The target is a DUF4145 domain-containing protein from Weeksellaceae.

Target sequence: MPSKFLFLKNLYPELFNCARLAETLYYIDASSSISKSRLFCEKLVGLIAGFESEDISHLNQHDAIQYLNNHEILPDTITDIFHVVRKSGNRASHNGYNKSDEALFILKKYLVWLSGFLKLTKKIPLKTLSMNYRPINLMRK

Starting minibinder sequence: QKSPLYNIFQYLVEYYSILEEAEEAAESGDDSDDSEEYSERLERLKEDFDEFVESLGGDELGDEFWDSL

Predicted structure:
Amino acid sequence: MPSKFLFLKNLYPELFNCARLAETLYYIDASSSISKSRLFCEKLVGLIAGFESEDISHLNQHDAIQYLNNHEILPDTITDIFHVVRKSGNRASHNGYNKSDEALFILKKYLVWLSGFLKLTKKIPLKTLSMNYRPINLMRK
Amino acid sequence: QKSPLYNIFQYLVEYYSILEEAEEAAESGDDSDDSEEYSERLERLKEDFDEFVESLGGDELGDEFWDSL
């Protein structure tokens, strides 16, 4: 079964690798899958900040997400998604909670919704998103 | 003033929310009348979003894009 995130491979290879690994691992190694989903979101937040030429490199993930929300770059719904993923994986598995279910939920909903943004960036000239866009530097970080 | 990215995210959130509402309605086994309402909302959203994308210098997205989403 090909990856849901294959469309990322050429333009956003680091994001693709995170999403592909999260997708591969969710049933086998849920903790690693969630870690890859969290890394995906960290890289995506950095990419979004880069589109707006905002330097968030000195901020932890919580403060970076809030910074983008406070500057009206992220609407509240997307901000909430990033925070859910940031906080994911901290709970031990038990009968009422399964970490593989958490890993899968993050993949099927949150990474899919966030990747829709990335599909769209293929259709809009990146210069029109921000005058100061610097994609090469952001992708290497 | 809101970033163009903010508006892009809002359109995507609305798109996925409509799809979830339509899926939930279909799974309840209830109502074909609601399917026309959801279809009309989606078509209006796609039109509004295409106009927004064109205002940024992009091209219309087309059915292939929406189907991939």
């Amino acid at each position: 079964m090909p990856s849901k995130f294959l469309f990322l491979k050429n333009l956003y290879p680091e994001l693709f690798n995170c999403a592909r690994l999260a997708e591969t691992l969710y049933y086998i190694d849920a903790s690693s899958s969630i870690s890859k989903s969290r890394l995906f979101c960290e890289k995506l937040v950095g990419l979004i900040a880069g589109f707006e030429s905002e330097d968030i490199s000195h901020l932890n993930q919580h403060d970076a997400i809030q910074y983008l929300n406070n500057h009206e770059i992220l609407p509240d719904t997307i901000t909430d998604i990033f925070h859910v993923v940031r906080k994911s994986g901290n709970r031990a598995s038990h009968n009422g909670y399964n970490k593989s279910d958490e890993a899968l939920f993050i993949l099927k909903k949150y990474l899919v919704w966030l990747s829709g943004f990335l599909k769209l960036t293929k259709k809009i000239p990146l210069k029109t998103l921000s005058m100061n866009y610097r994609p090469i530097n952001l992708m290497r970080k | 003033q809101k970033s163009p990215l903010y508006n892009i995210f809002q359109y995507l959130v609305e798109y996925y929310s409509i799809l979830e509402e339509a899926e939930e309605a279909a799974e309840s086994g209830d109502d074909s009348d609601d399917s026309e309402e959801y279809s009309e909302r989606l078509e209006r959203l796609k039109e509004d979003f295409d106009e927004f994308v064109e205002s940024l210098g992009g091209d219309e997205l087309g059915d292939e894009f929406w189907d991939s989403l």

All complexes described here were modeled, and the binding outcomes drawn from them are predictions, not measurements.

Round 1 made S3Y+F9H+Q10L in the binder. S3, in the opening loop, had hydrogen-bonded to target E52 and E72. In helix 1, F9 had sat against target I48, L74, P75, I78 and F117, and Q10 against P75. Predicted affinity was much lower. Y3 lost the hydrogen bonds and H9 no longer reached I48, while L10 kept P75. Polar histidine probably suited this hydrophobic patch poorly, though the loop may also have mattered.

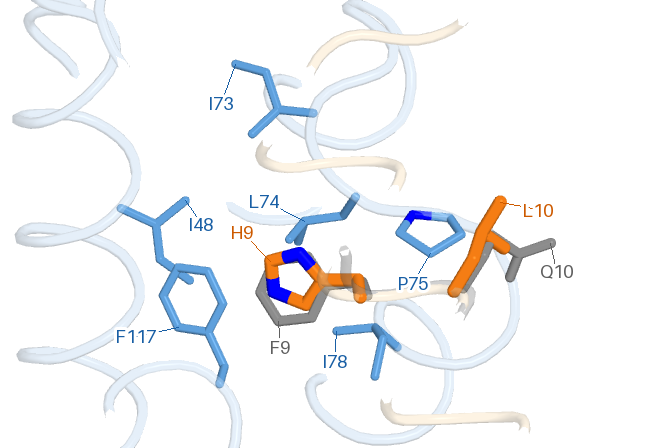
F9H and Q10L near target I48, P75 and F117, with old side chains gray, new ones orange and target residues blue. In every panel, a dashed line is a polar contact in that particular model; a bond that most other predictions lack is treated as absent in the text.

Round 2 tried I8L+Q10Y+G57M on the starting design. I8, in helix 1, had touched target F117 and L120, Q10 had touched P75, and loop residue G57 had grazed P125. The combination was computed to be unfavorable. L8 traded F117 for L129, Y10 only brushed P75, and M57 met I124. Looser packing along helix 1 may have outweighed the added loop contact.

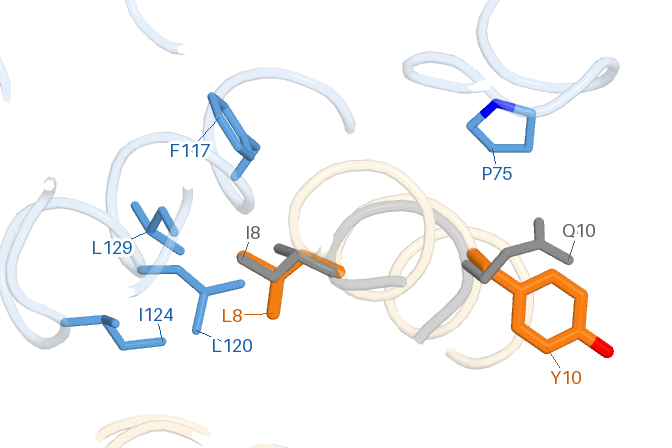
I8L and Q10Y near target P75, F117 and L120.

In round 3, K2D+S3H+F9I replaced the loop lysine that formed a salt bridge with target E72, the hydrogen-bonding serine next to it, and the ring in the hydrophobic patch. The result was expected to be a much weaker binder. No reliable complex emerged, so new contacts could not be read. Aspartate could repel E72, and isoleucine offers less surface than phenylalanine.

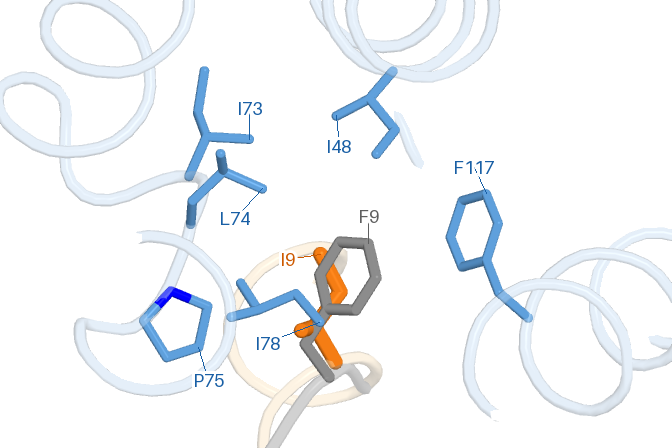
F9I beside target I48, I78 and F117.

Round 4 combined I8V+L61Y+F65S. Besides I8 on target F117 and L120, this involved loop residue L61 on L120 and K123, and helix 3 residue F65 on K119, L120 and K123. The set was predicted to be harmless but no improvement, and was not kept. V8 retained its partners, while Y61 and S65 only skimmed K123. Binder W66 moved onto L120, perhaps compensating.

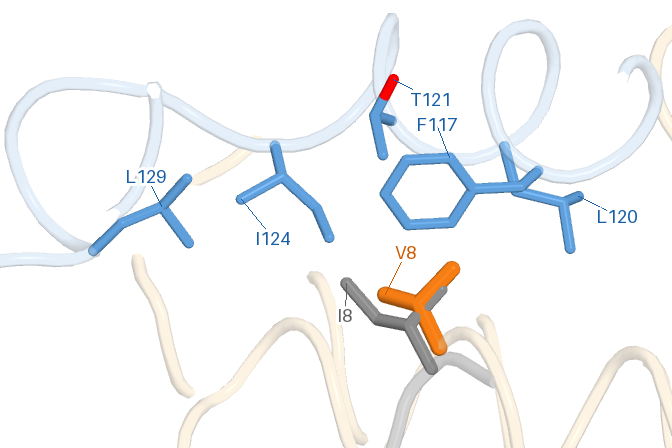
I8V beside target F117 and L120.

Round 5, K2S+F9N, altered the binder's salt bridge to target E72 and its ring against I48, I78 and F117. It was computed to be strongly unfavorable. The binder had no dependable placement, plausibly because serine lacks the charge and asparagine is small and polar for so oily a site.

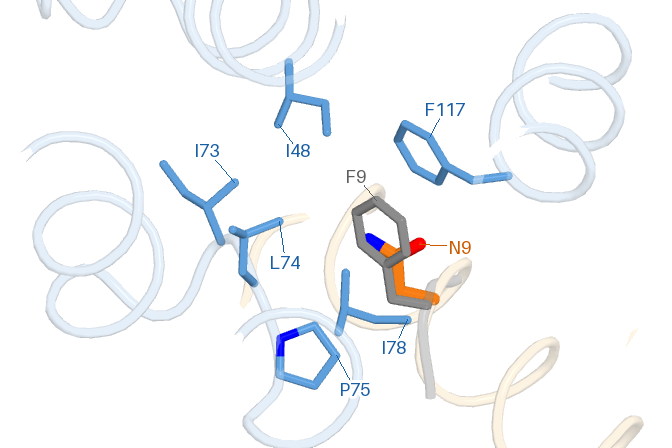
F9N beside target I48, I78 and F117.

Round 6 introduced Y16F+L45I+D59E. Y16, in helix 1, had rested on target W113, L45 in helix 2 had no lasting target contact, and loop residue D59 had grazed K123. Predicted affinity was about the same, and the starting design stayed. F16 still lay on W113, suggesting the hydroxyl was dispensable, and neither I45 nor E59 steadily engaged the target.

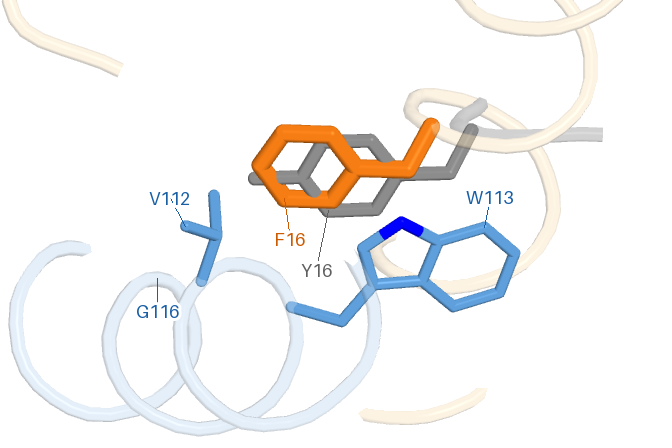
Y16F beside target V112 and W113.

Round 7 paired F9I+F65M, replacing the rings on the target's patch around I78 and on K119, L120 and K123. This was expected to hurt. I9 kept P75, I78 and F117 but lost I48 and L74, and M65 kept only K119. Since the F65 ring had been removed without apparent cost in round 4, position 9 was the likelier cause.

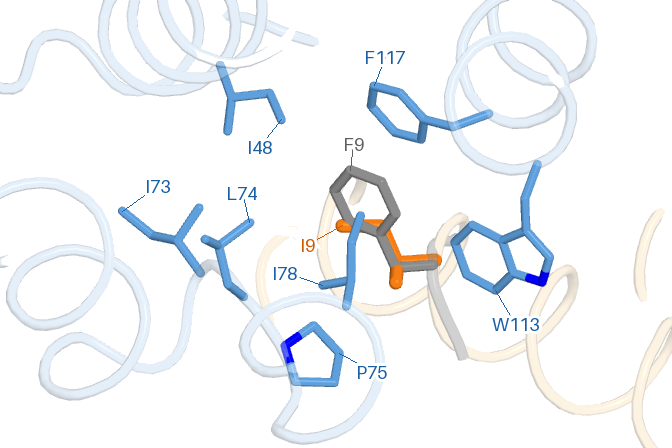
F9I with target I48, L74, P75 and F117.

Round 8 made F9W+Y16Q, at the residues covering the same target patch and W113. Predicted affinity hardly moved, and the pair was not adopted. W9 kept all of phenylalanine's partners and added L114, while Q16 packed against W113 and hydrogen-bonded to it. The patch seemed to accept a larger aromatic ring, and position 16 did not appear to need one.

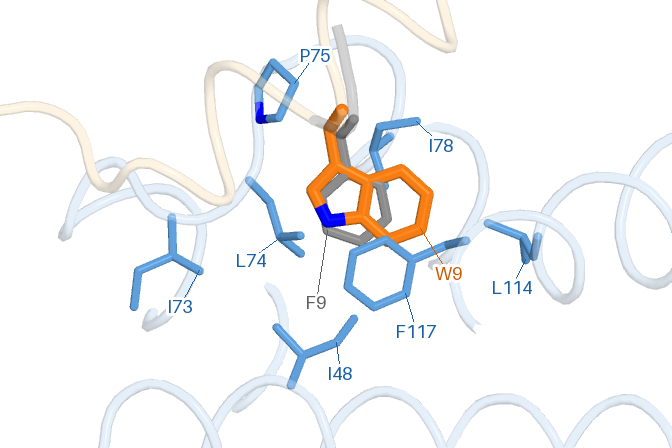
F9W beside target I48, L114 and F117.

Round 9 tried Y6V+F9I. Alongside the F9 patch, Y6 in helix 1 had lain across target E72 through P75, with a backbone hydrogen bond to I73. The changes were predicted to be harmful. V6 touched only I73, I9 only P75 and F117, and binder K2 lost its salt bridge. The short branched side chains probably could not cover what the rings had.

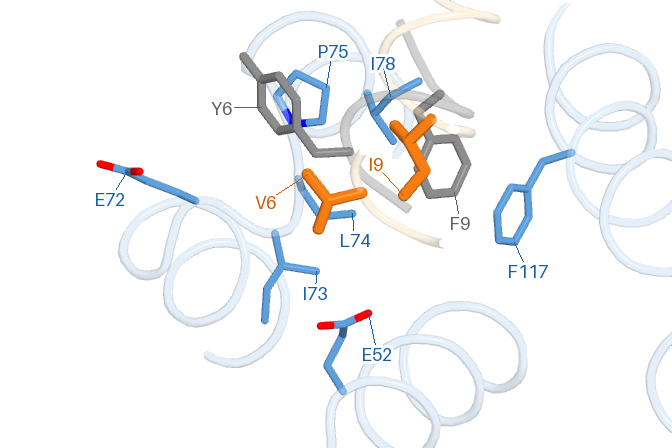
Y6V and F9I near target I73, P75 and F117.

In round 10, Y16H+L61F changed the binder residues lying on target W113 and on L120 and K123. The design was expected to bind about as well as the start, which remained the best design so far. H16 packed on W113 and hydrogen-bonded to it, and F61 kept leucine's partners. Both sites appeared tolerant.

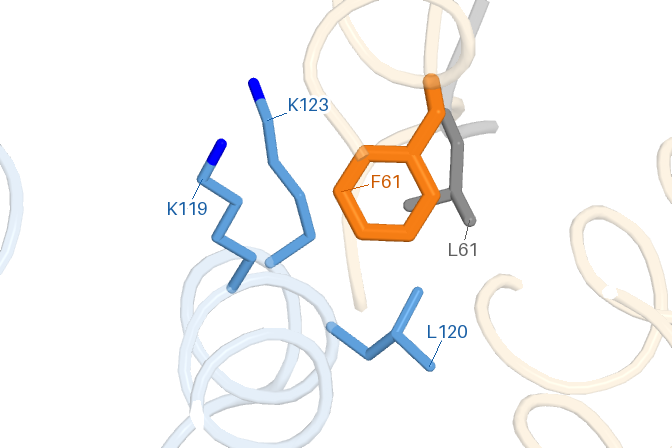
L61F beside target L120 and K123.

Round 11 made Y6V+L12Q. Y6 had covered the target's E72 to P75 loop, and L12, in helix 1, had sat on G116 and F117. Predicted affinity fell sharply. The model gave no trustworthy arrangement. Pressing a polar amide onto a nonpolar helix face may have compounded the loss of the tyrosine.

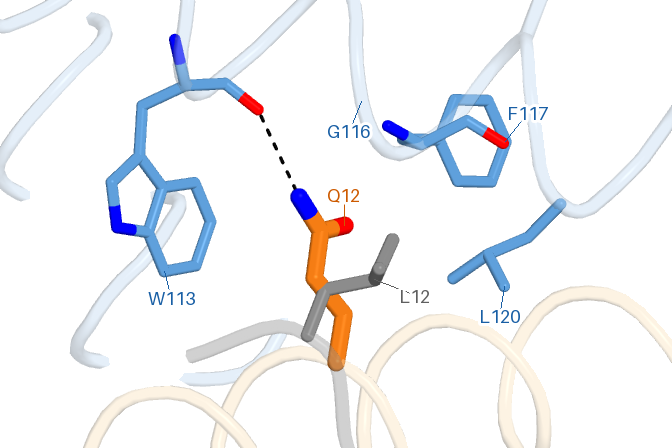
L12Q beside target G116 and F117.

Round 12 applied K2W+L12Y+L56V. K2 had paired with target E72, L12 had touched G116 and F117, and L56 in helix 2 had packed on I124, with a backbone hydrogen bond to T128. The set was expected to hurt badly. W2 hydrogen-bonded to E72 without the charge, and V56 exchanged I124 for Y133. Y12 added packing on W113 and L120 and hydrogen bonds to the target backbone. The contacts do not readily explain so large a drop, though binder Y6 did lose its bond to I73.

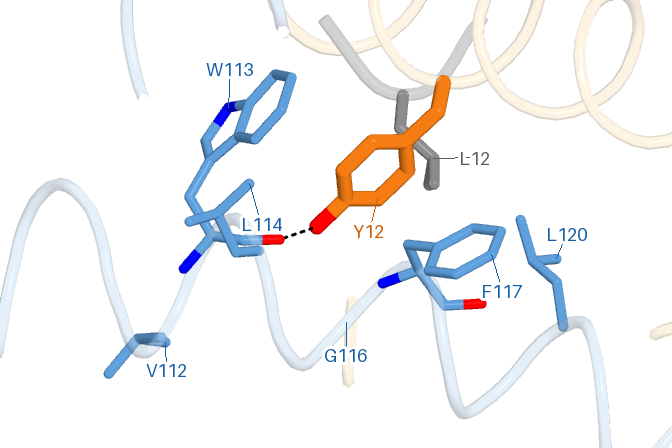
L12Y beside target W113, F117 and L120.

Round 13 tested Q1S+P4V. The terminal Q1 had just brushed target E72, and P4, at the start of helix 1, had no stable contact. Predicted affinity was higher, making this the best design so far. S1 grazed N132 and Y133, while V4 packed on L129 and M131 and made a backbone hydrogen bond with M131. Binder K2, N7 and F52 also engaged Y133, though S3 lost E52. Valine has the backbone NH that proline lacks, which may have helped recruit this target loop, but the changes were not tested separately.

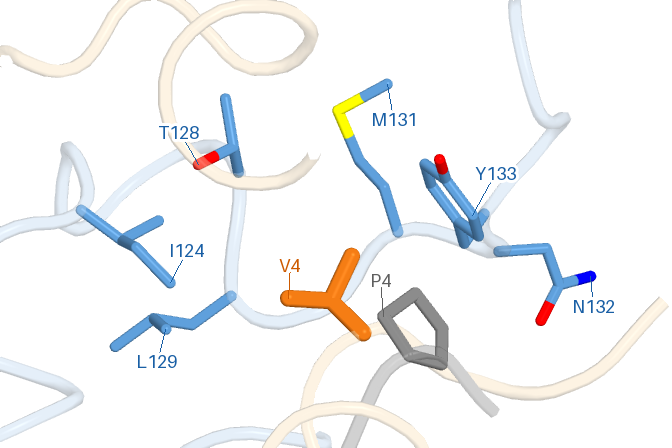
P4V beside target L129, M131 and Y133.

Round 14 added N7Y+E20D+F49M to that design. In helix 1, N7 had touched target Y133, and E20 had formed a salt bridge with K109 and touched W113. F49, in helix 2, had rested on L120. The trio was computed to be favorable and was carried forward. Y7 lay against both Y133 and P135, D20 kept only the salt bridge, and M49 hardly met L120. The broader contact of the tyrosine ring was a plausible, though not isolated, source of the gain.

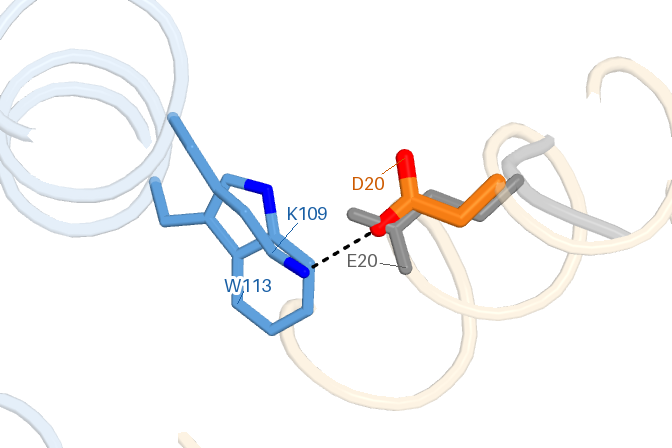
E20D beside target K109 and W113.

Round 15 made Y6G+F52M, at the tyrosine on target E72 through P75 and the helix 2 ring on Y133. This was expected to be a weaker binder than the round 14 design. M52 kept Y133, but G6 only grazed E72 and I73, and binder K2 and S3 lost their links to E72 and E52. Glycine offers no side chain for packing and favors helices poorly, so it probably loosened this end.

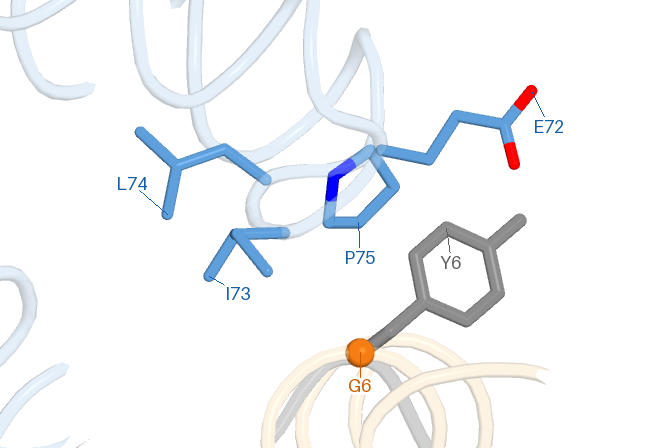
Y6G beside target E72, I73, L74 and P75.

Round 16 tried L5R+Y16N+S68G. L5, in helix 1, had nestled among target F51, E52, I73, F117 and L129. Y16 had touched V112 and W113, and S68 in helix 3 had packed on K119, with a backbone hydrogen bond. The changes were predicted to be very harmful. R5 gained a salt bridge with E52 but lost I73, N16 kept only W113, and G68 made glancing contacts. As position 16 had tolerated polar residues, a charge in the largely hydrophobic site at position 5 was the leading suspect.

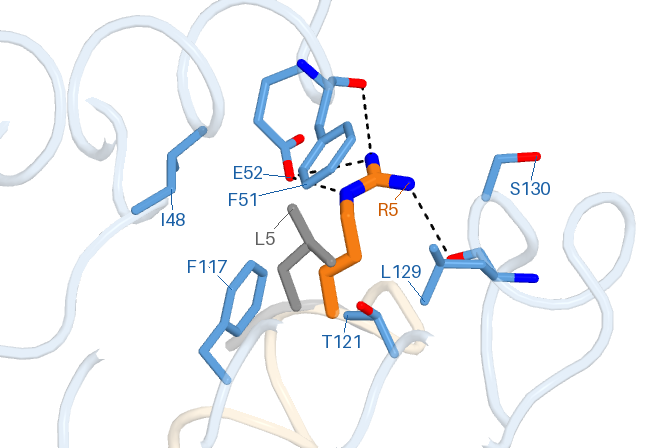
L5R among target F51, E52, F117 and L129.

Round 17 introduced K2H+L56Y. K2 had held a salt bridge with target E72 and a backbone bond with Y133, while L56 had packed on I124 and Y133. Predicted affinity was lower than for the best design so far. H2 kept the backbone bond but offered E72 a hydrogen bond in place of the salt bridge, and Y56 swapped I124 for T128. Either loss could have been responsible.

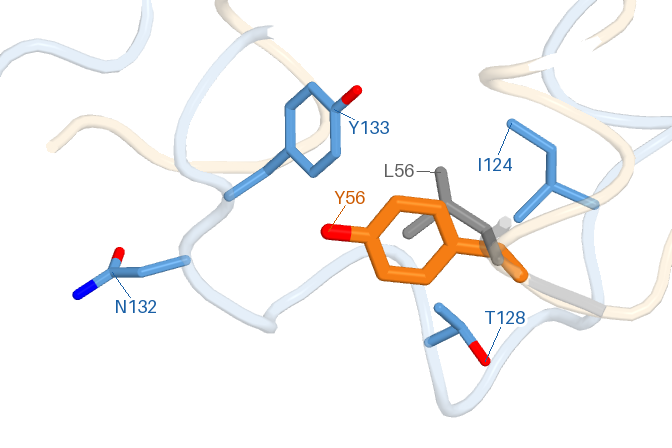
L56Y beside target I124, T128 and Y133.

Round 18 made I8A+L12I, a helical turn apart. I8 had touched target F117, L120 and I124, and L12 had touched G116 and F117. The pair was predicted to be helpful and was kept. A8 retained only F117, while I12 spread across W113, G116, F117 and L120. Binder M49 and F52 picked up L120 and I124. Less bulk at position 8 may have let its neighbors settle closer, although neither change was tried alone.

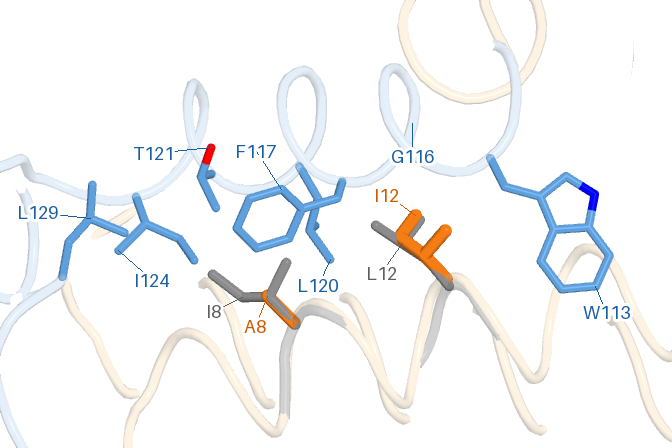
I8A and L12I near target W113, F117 and L120.

The best design overall came from round 18 and carried Q1S+P4V+N7Y+I8A+L12I+E20D+F49M. Its modeled interface was confident, and its predicted affinity was far higher than at the start.

Final sequence: SKSVLYYAFQYIVEYYSILDEAEEAAESGDDSDDSEEYSERLERLKEDMDEFVESLGGDELGDEFWDSL

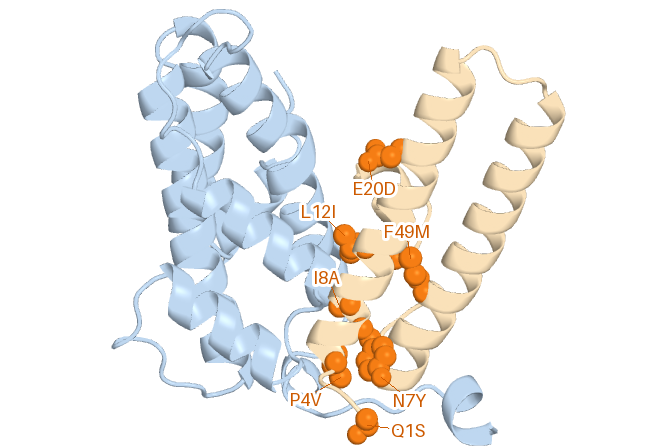
The final complex, with the target pale blue, the binder pale orange and side chains that differ from the start as orange spheres.

Taken together, the predictions favored a binder whose first helix carried the interface: leucine at position 5 against target F51 and F117, tyrosine at 6 across E72 to P75, a large aromatic at 9 on the I48, I78 and F117 patch, and isoleucine at 12 with alanine at 8. They also favored valine at 4 and tyrosine at 7 on the target's L129 to P135 stretch, lysine at 2 by E72, serine at 3 by E52, leucine at 56 on I124, and an acid at 20 by K109. Positions 16, 61 and 65 appeared more forgiving.

The predictions disfavored designs with polar or charged residues at 5, 9 or 12, smaller side chains at 6 or 9, or no positive charge at 2. Because changes always came in groups, these preferences for individual positions remained inferences.